# Mutational Analysis of an Antibody Fv Against a Stress-Response A/B Barrel Protein

The target was a stress-response A/B barrel domain-containing protein from Verrucomicrobiota.

Target sequence: MQYPERRFSTIDFLQELGILGQMITHVVVFWLDKPYGENRERLLAATKLLGKIAGADNFRAGVTVPSSRGVVDDSFAVAISMDFADQEAADSYQAHPEHQKFIQEAVKPLVKRFVVYDFGEA

Starting Fv, numbered sequentially along each chain: VH: EVQLVQSGAEVKKPGSSVKVSCKASGGTSNNYVTSWVRQAPGQGLEWMGVINPILGIINYAQKFQGRVTITADESTSTAYMELSSLRSEDTAVYYCAREEQGPHPDISWGQGTLVTVSS VL: NFMLTQPHSVSESPGKTVTISCTRSSGSNGGGSVQWYQQRPGSAPTTVIYENKNRPSGVPDRFSGSIDSSSNSASLTISGLKTEDEADYYCQSRVSSSYSYVFGGGTKLTVL

Here is the predicted structure of the unmutated complex.
């Protein structure tokens, strides 16, 4: 049960050798006082600018999807996800001027609370 | 379960300063804010200011601007409030309140610190 | 830059229901969610409602919170009143643009 051919990127090769760090998926969930309305749209628009920062791969931003399932927490307003090649890329993203601007102009005035989840391969 | 323990009661002269501490235990999250609230005898709760160390936010109520300083020491999980140029009307119980900012918010109150300003 | 107005006092008999109102002034610039605090005589406040309607662990379900956006108000409702509910109650909200907090003046609940 073998695939015909497998392409092996330079990043995959260096990760196999232990030279590059492990990829990190970065997830942030934001709560607002109201999970809808003008402030949600302002926050969502501001988060999409984060996806333009170099190193923020596979960027996604969206709003909560209502659910009748009790295990689904749909009380938040906006969530984002992105991938970093390693910890250095994550640190560069955090230090980026556009990220700092997002904190000052969107998070401080609009966000009630938030949580960050980072995960990667074991 | 976060518990907040404040420093003990103080008696101060007019014109002096007081620094009240608020030590958190039982929590491991660093995503929180601390507010300081006072209550003069027979009066209601009066907000003084807030600190969020993670976001670098410090804000004071206008009434106390210029006399109050709020700080935090993350290594000891302790917040501080210093009130200067004390007057007799600053006699009150001073409370800290800590609000968790993550997915499961919780608001805890310290036991209060009585500050008496008398000549 | 808004005020929160509460009735100065309310009273009701054991076993009955009381509602305490908390009204924002008309000049509101987008107040945040409402918290409710209980303060028994000689004690520190404790949280009974956060984010409009949520109860912290250990708070009985006879305490409930609600908001009414059309009247710019919040309410704390206590059903099945017990003598131990006799306390001062404060509402609180945040000014969303400045990390600035506003407390209501407090309501003394007497259980007769």
């Amino acid at each position: 049960m073998q695939y015909p051919e497998r392409r092996f990127s330079t990043i995959d090769f260096l990760q196999e050798l232990g030279i590059l760090g492990q990829m990190i998926t970065h997830v942030v969930v934001f709560w607002l006082d109201k999970p809808y309305g003008e402030n949600r749209e302002r926050l969502l628009a501001a988060t999409k600018l984060l996806g333009k920062i170099a190193g923020a791969d596979n960027f996604r931003a969206g709003v909560t999807v209502p659910s009748s399932r009790g295990v689904v927490d749909d009380s938040f307003a906006v969530a984002i996800s992105m991938d970093f090649a390693d910890q250095e890329a994550a640190d560069s993203y955090q230090a980026h001027p556009e990220h700092q601007k997002f904190i000052q102009e969107a998070v401080k005035p609009l966000v009630k609370r938030f949580v960050v989840y980072d995960f990667g391969e074991a | 379960e976060v518990q907040l323990v404040q420093s003990g009661a103080e008696v101060k002269k007019p014109g002096s300063s007081v620094k009240v501490s608020c030590k958190a235990s039982g929590g491991t999250s660093n995503n929180y804010v601390t507010s300081w609230v006072r209550q003069a005898p027979g009066q209601g709760l009066e907000w003084m200011g807030v600190i969020n160390p993670i976001l670098g936010i410090i804000n004071y109520a206008q009434k106390f601007q210029g006399r109050v300083t709020i700080t935090a020491d993350e290594s000891t999980s302790t917040a501080y409030m210093e009130l200067s140029s004390l007057r007799s009307e600053d006699t009150a119980v001073y409370y800290c309140a800590r609000e968790e900012q993550g997915p499961h918010p919780d608001i805890s109150w310290g036991q209060g610190t009585l500050v008496t300003v008398s000549s | 830059n808004f005020m929160l107005t509460q009735p100065h006092s309310v009273s009701e008999s054991p076993g009955k229901t009381v509602t305490i109102s908390c009204t924002r002034s008309s000049g509101s610039n987008g107040g945040g969610s409402v918290q409710w605090y209980q303060q028994r005589p000689g004690s520190a406040p404790t949280t009974v409602i956060y984010e409009n309607k949520n109860r912290p662990s250990g708070v009985p379900d006879r305490f409930s919170g609600s908001i009414d956006s059309s009247s710019n108000s919040a309410s704390l409702t206590i059903s099945g009143l017990k003598t131990e509910d006799e306390a001062d109650y404060y509402c609180q909200s945040r000014v969303s643009s400045s990390y600035s907090y506003v407390f209501g003046g407090g309501t003394k609940l007497t259980v007769l």

All structures and binding outcomes described here were predicted by computation rather than measured.

## 1. Light-chain p.Gly32Leu

Light-chain Gly32, in CDR-L1, grazed target Asp33. The mutation p.Gly32Leu amounted to a predicted downgrade to binding, so the starting design remained the parent. The leucine found no stable contact, although heavy-chain Asn31 gained packing against target Phe114. A hydrophobic side chain probably had little to gain beside an aspartate.

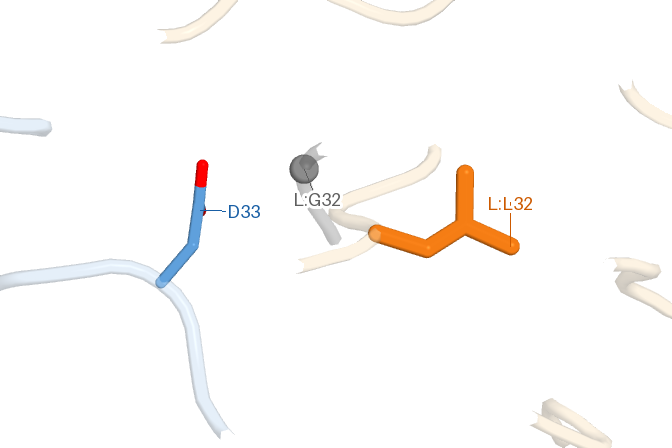
Light-chain p.Gly32Leu near target Asp33, with the old side chain in gray, the new one in orange and target residues in blue. Throughout, dashed lines are the polar contacts of just the one model drawn; a bond that most other predictions lack is treated as absent in the text.

## 2. Heavy-chain p.Pro105Thr

Heavy-chain Pro105, in CDR-H3, lay against target Arg113. The complex bearing p.Pro105Thr was predicted to be far looser than that of the parent. The mutant could not be placed reliably on the target and was discarded. Proline may have both supported the arginine and constrained the loop.

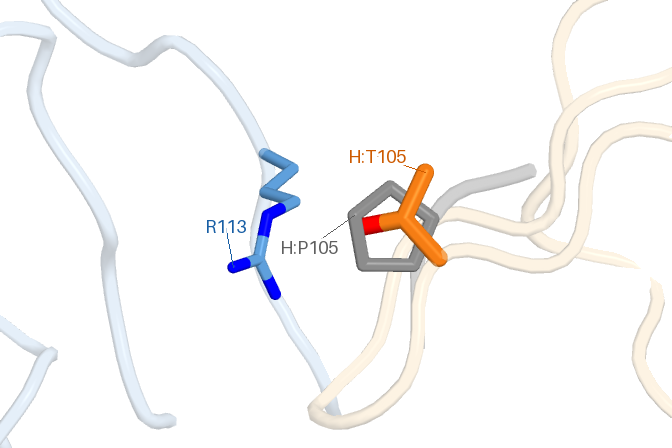
Heavy-chain p.Pro105Thr with target Arg113.

## 3. Heavy-chain p.Gln101Asn

Heavy-chain Gln101, in CDR-H3, packed against target Arg113 and shared a backbone-to-backbone hydrogen bond with target Phe114. When the binder was altered by p.Gln101Asn, its modelled grip loosened, and the parent was kept. Asparagine retained the packing but lost the bond, while light-chain Arg94 gained a salt bridge to target Asp33. The shorter side chain perhaps fitted less well along this target strand.

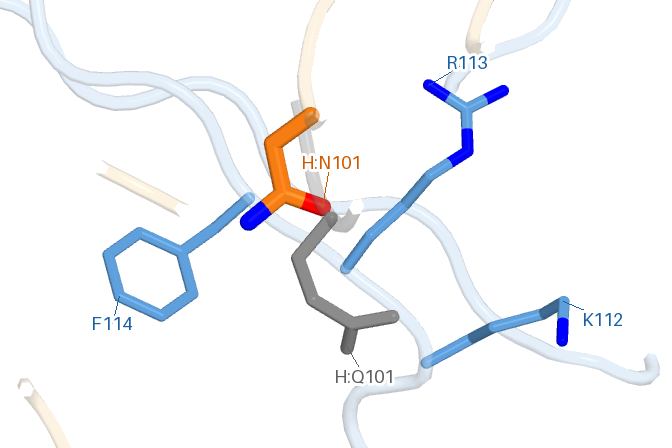
Heavy-chain p.Gln101Asn with target Lys112, Arg113 and Phe114.

## 4. Light-chain p.Glu51Trp

Light-chain Glu51, in CDR-L2, formed salt bridges with target Lys112 and Arg113. The computed effect of p.Glu51Trp was a large reduction in binding, and it was rejected. No dependable binding mode emerged, plausibly because a bulky, neutral indole could not balance the two positive charges.

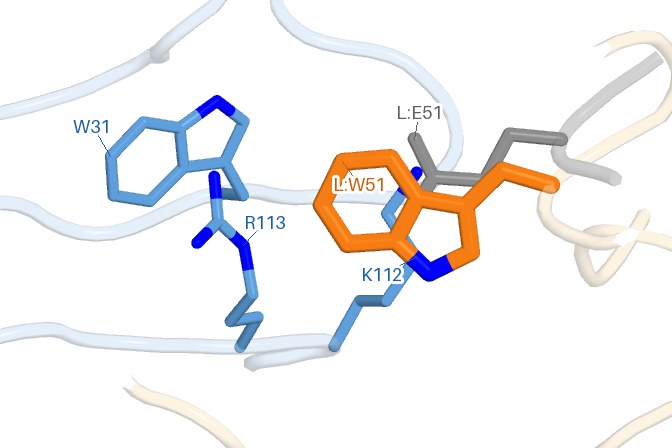
Light-chain p.Glu51Trp with target Trp31, Lys112 and Arg113.

## 5. Light-chain p.Arg94Lys

Light-chain Arg94, in CDR-L3, hydrogen-bonded to the backbone of target Val111. In essence, p.Arg94Lys reduced predicted binding, and the parent stood. Lysine kept the charge but made no lasting contact, suggesting that the reach and hydrogen-bonding geometry of arginine mattered.

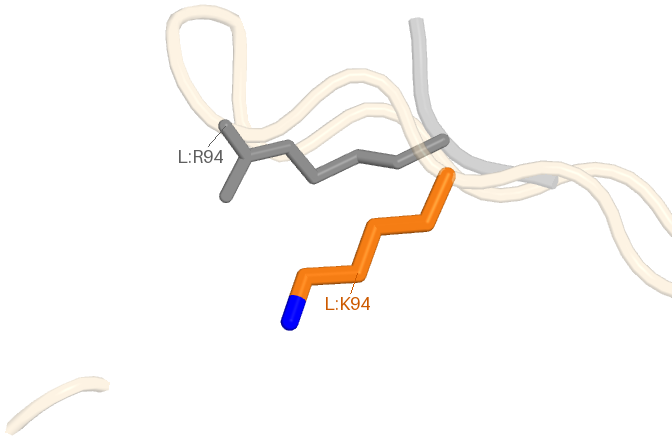
Light-chain p.Arg94Lys, with the parent superimposed on the mutant's pose.

## 6. Light-chain p.Ser33Arg

Light-chain Ser33, in CDR-L1, made only marginal contact with target Asp33 and Lys112. For p.Ser33Arg, the prediction was far worse binding, so serine stayed. The arginine bonded to the backbone of target Leu32 and packed against target Lys112, while heavy-chain Leu55 lost its packing with target Val107. Added bulk and positive charge beside a lysine may have unsettled the interface.

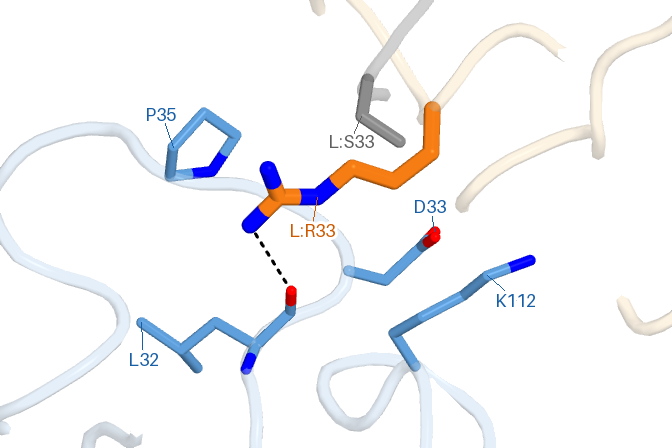
Light-chain p.Ser33Arg with target Leu32, Asp33, Pro35 and Lys112.

## 7. Light-chain p.Gly32Ile/p.Glu51Asp

In the parent, light-chain Gly32 skimmed target Asp33, and light-chain Glu51 paired with target Lys112 and Arg113. The combination p.Gly32Ile/p.Glu51Asp represented a predicted downgrade and was not retained. Aspartate preserved both salt bridges, isoleucine remained peripheral, and heavy-chain Asn31 gained packing against target Phe114. These contacts did not explain the decline, and neither mutation was tested alone.

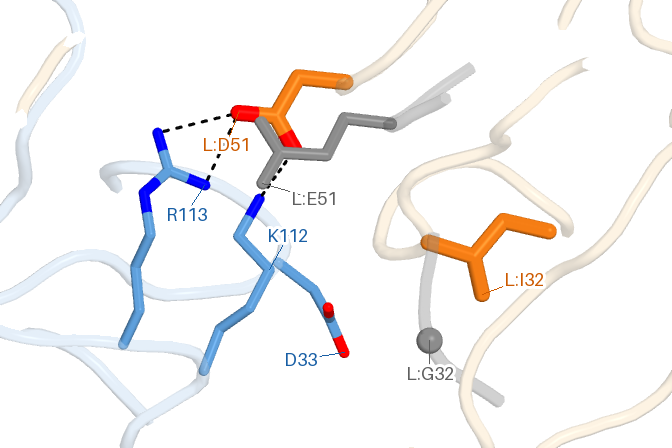
Light-chain p.Gly32Ile/p.Glu51Asp with target Asp33, Lys112 and Arg113.

## 8. Light-chain p.Tyr99Trp

Light-chain Tyr99, in CDR-L3, scarcely reached target Lys108. The complex bearing p.Tyr99Trp was expected to be tighter, and this mutant became the parent. Tryptophan formed a hydrogen bond to the backbone of target Lys108, probably because its indole NH was better placed for this loop than the tyrosine hydroxyl.

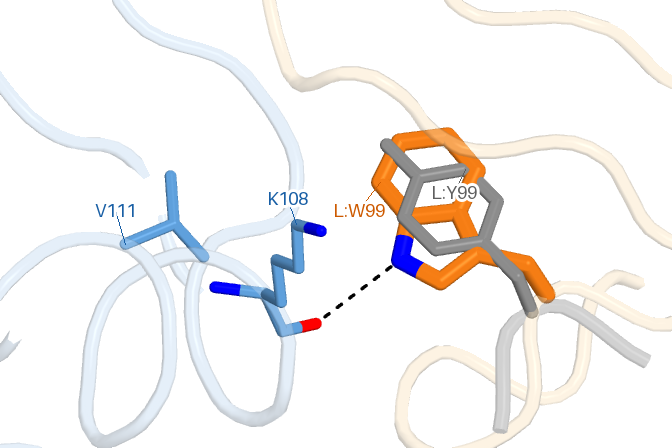
Light-chain p.Tyr99Trp with target Lys108 and Val111.

## 9. Heavy-chain p.Asn52Lys/light-chain p.Asn52Asp

Neither heavy-chain Asn52 (CDR-H2) nor light-chain Asn52 (CDR-L2) touched the target consistently. Altering them to lysine and aspartate, respectively, tightened the modelled grip, and both mutations were carried forward.

The lysine only brushed target Phe114, and the aspartate had no persistent partner. Elsewhere, heavy-chain Gln101 gained a hydrogen bond to the backbone of target Lys112, and light-chain Ser97 settled against target Pro109. Packing was lost between heavy-chain Leu55 and target Phe114, and between heavy-chain Pro103 and target Trp31. The benefit may have been indirect and could not be assigned to either mutation.

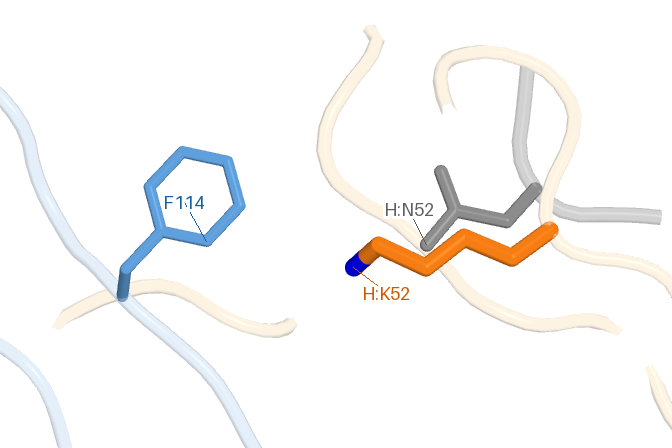
Heavy-chain p.Asn52Lys with target Phe114.

## 10. Light-chain p.Trp99Tyr

Light-chain Trp99 hydrogen-bonded to the backbone of target Lys108. Judged against the new parent, the effect of the reversion p.Trp99Tyr was a reduction in predicted binding, so tryptophan was kept. Tyrosine made only glancing contacts with target Lys108, Val111 and Lys112, and light-chain Ser97 no longer packed against target Pro109. This supported a role for the indole hydrogen bond.

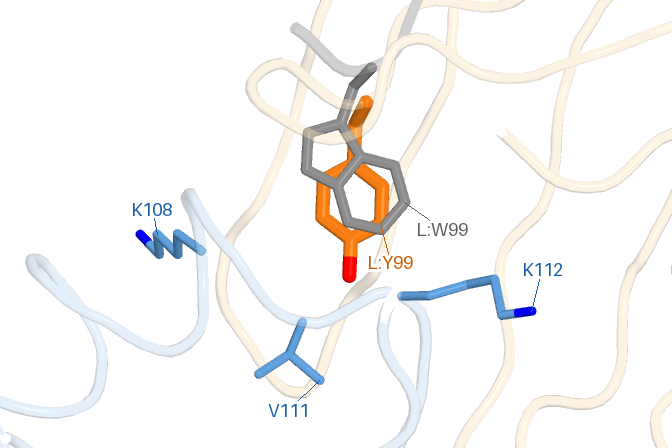
Light-chain p.Trp99Tyr with target Lys108, Val111 and Lys112.

## 11. Heavy-chain p.Leu55Tyr/light-chain p.Arg94Tyr

Heavy-chain Leu55, in CDR-H2, rested on target Val107 and bonded through its backbone to target Lys108. Light-chain Arg94 now only skirted target Asp33, Val111 and Lys112. Replacing both with tyrosine reduced computed binding, and neither mutation was adopted.

Heavy-chain Tyr55 kept the backbone bond and packed against target Ile103, Val107, Lys108 and Phe114. Light-chain Tyr94 hydrogen-bonded to target Asp33 and lay against it and Lys112. Heavy-chain Asn31 gained packing with target Phe114, but heavy-chain Gln101 lost its bond to target Lys112. The broader contact did not account for the outcome, and the two mutations could not be separated.

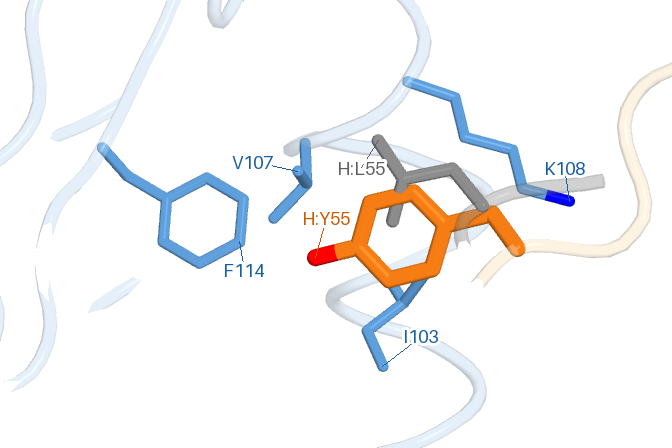
Heavy-chain p.Leu55Tyr with target Ile103, Val107, Lys108 and Phe114.

## 12. Heavy-chain p.Pro103Phe

Heavy-chain Pro103, in CDR-H3, sat against target Val115. The computed verdict on p.Pro103Phe was far worse binding, and proline remained. The binder shifted, light-chain Ser97 lost its packing with target Pro109, and phenylalanine merely grazed target Trp31, Asp73, Arg113, Val115 and Tyr117. The site probably suited a compact, rigid residue.

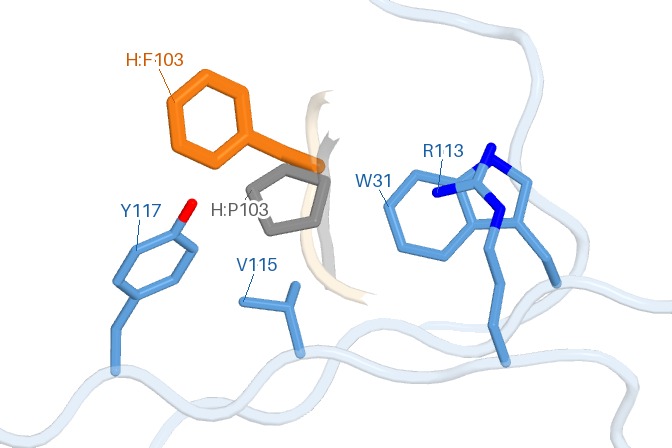
Heavy-chain p.Pro103Phe with target Trp31, Arg113, Val115 and Tyr117.

## 13. Light-chain p.Ser97Asn

Light-chain Ser97, in CDR-L3, packed against target Pro109. The mutation p.Ser97Asn was roughly neutral for predicted binding, leaving the parent unchanged. Asparagine instead hydrogen-bonded to target Asn39, apparently exchanging one modest contact for another.

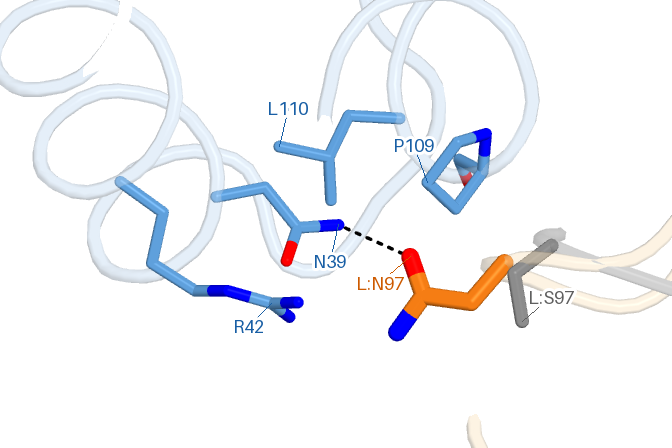
Light-chain p.Ser97Asn with target Asn39, Arg42, Pro109 and Leu110.

## 14. Heavy-chain p.Gln101Trp

Heavy-chain Gln101 lay against target Arg113 and hydrogen-bonded to the target backbone at Lys112 and Phe114. With p.Gln101Trp, the modelled grip tightened, and the mutant became the parent.

Tryptophan gave up both bonds but packed along all three residues. Heavy-chain Asn31 and Leu55 gained packing with target Phe114, and light-chain Arg94 bonded to the backbone of target Lys112, although light-chain Ser97 lost its packing with target Pro109. A broad aromatic surface, well suited to long basic side chains, probably outweighed the lost bonds.

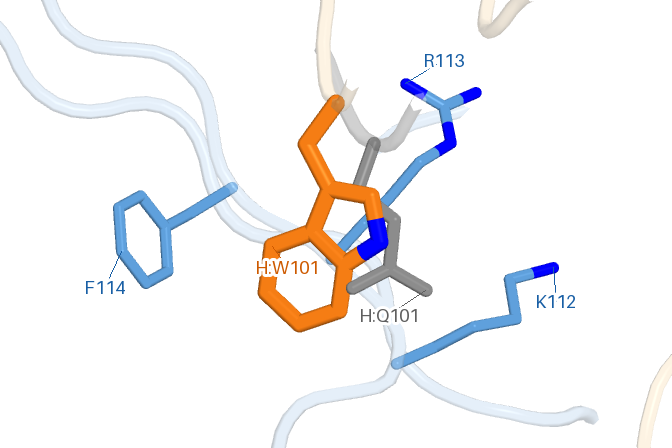
Heavy-chain p.Gln101Trp with target Lys112, Arg113 and Phe114.

## 15. Heavy-chain p.Pro105Glu

Heavy-chain Pro105 still rested against target Arg113. The predicted effect of p.Pro105Glu was a large reduction in binding, and the mutant was dropped. Despite offering a complementary charge, it yielded no reliable placement. As with threonine, loss of the proline ring and its backbone restraint was the likely cause.

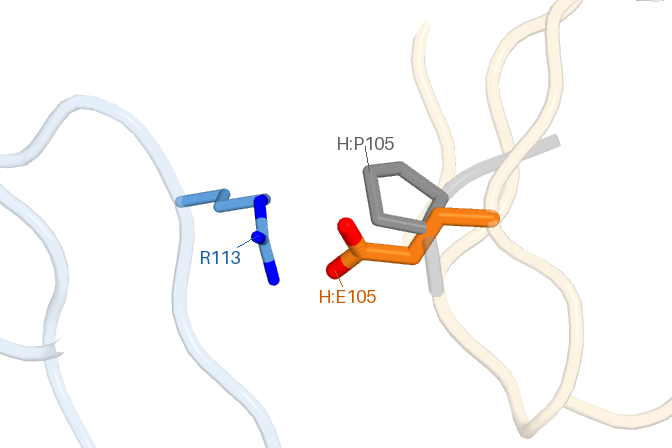
Heavy-chain p.Pro105Glu, superimposed on the parent's pose, with target Arg113.

## 16. Light-chain p.Arg94Leu

Light-chain Arg94 hydrogen-bonded to the backbone of target Lys112. Put simply, p.Arg94Leu sharply reduced expected binding, and arginine was retained. Leucine only brushed target Asp33, and heavy-chain Trp101 lost its packing with target Lys112 and Phe114, although light-chain Ser33 gained a hydrogen bond to that lysine. Arginine may have helped to hold the neighbouring contacts in place.

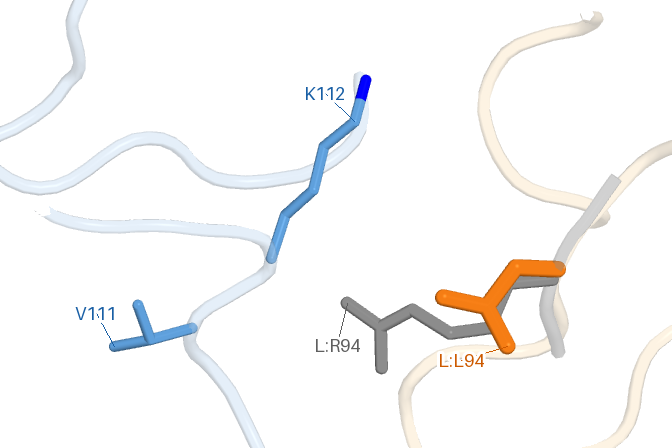
Light-chain p.Arg94Leu with target Val111 and Lys112.

## Final design and interface preferences

The best design overall was mutant 14, which carried heavy-chain p.Asn52Lys/p.Gln101Trp and light-chain p.Asn52Asp/p.Tyr99Trp. It was predicted to bind far better than the starting Fv, with a confidently modelled interface.

Final sequence: VH: EVQLVQSGAEVKKPGSSVKVSCKASGGTSNNYVTSWVRQAPGQGLEWMGVIKPILGIINYAQKFQGRVTITADESTSTAYMELSSLRSEDTAVYYCAREEWGPHPDISWGQGTLVTVSS VL: NFMLTQPHSVSESPGKTVTISCTRSSGSNGGGSVQWYQQRPGSAPTTVIYEDKNRPSGVPDRFSGSIDSSSNSASLTISGLKTEDEADYYCQSRVSSSWSYVFGGGTKLTVL

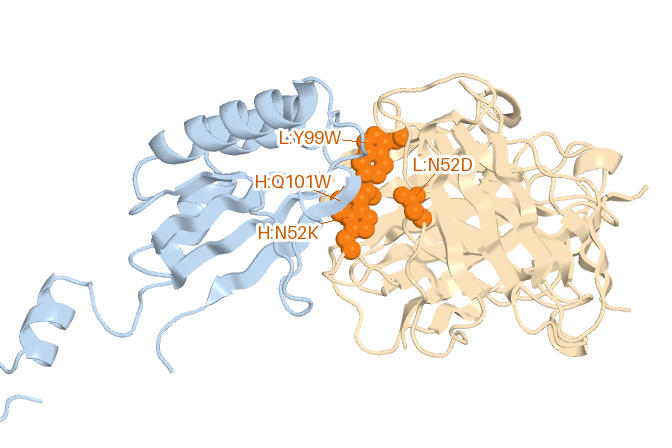
The final complex, with the target in pale blue, the binder in pale orange and side chains that differ from the start as orange spheres.

The predictions favored a binder organized around the target strand from Lys112 to Phe114. Its basic residues were best met by a glutamate at light-chain position 51, a broad aromatic at heavy-chain position 101 and a proline at heavy-chain position 105. The target backbone accepted hydrogen bonds from light-chain Trp99 at Lys108, light-chain Arg94 at Lys112 and heavy-chain Asn31 at Phe114. Aliphatic heavy-chain Ile54, Leu55 and Ile57 together covered target Val107, Lys108 and Phe114. Heavy-chain Lys52 and light-chain Asp52 were supported only as a pair.

The predictions disfavored replacing heavy-chain Pro103 or Pro105, shortening heavy-chain residue 101, substituting light-chain Arg94, exchanging light-chain Glu51 for a bulky neutral residue, and placing leucine at light-chain position 32 or arginine at 33. Additional contacts alone did not ensure better predicted binding.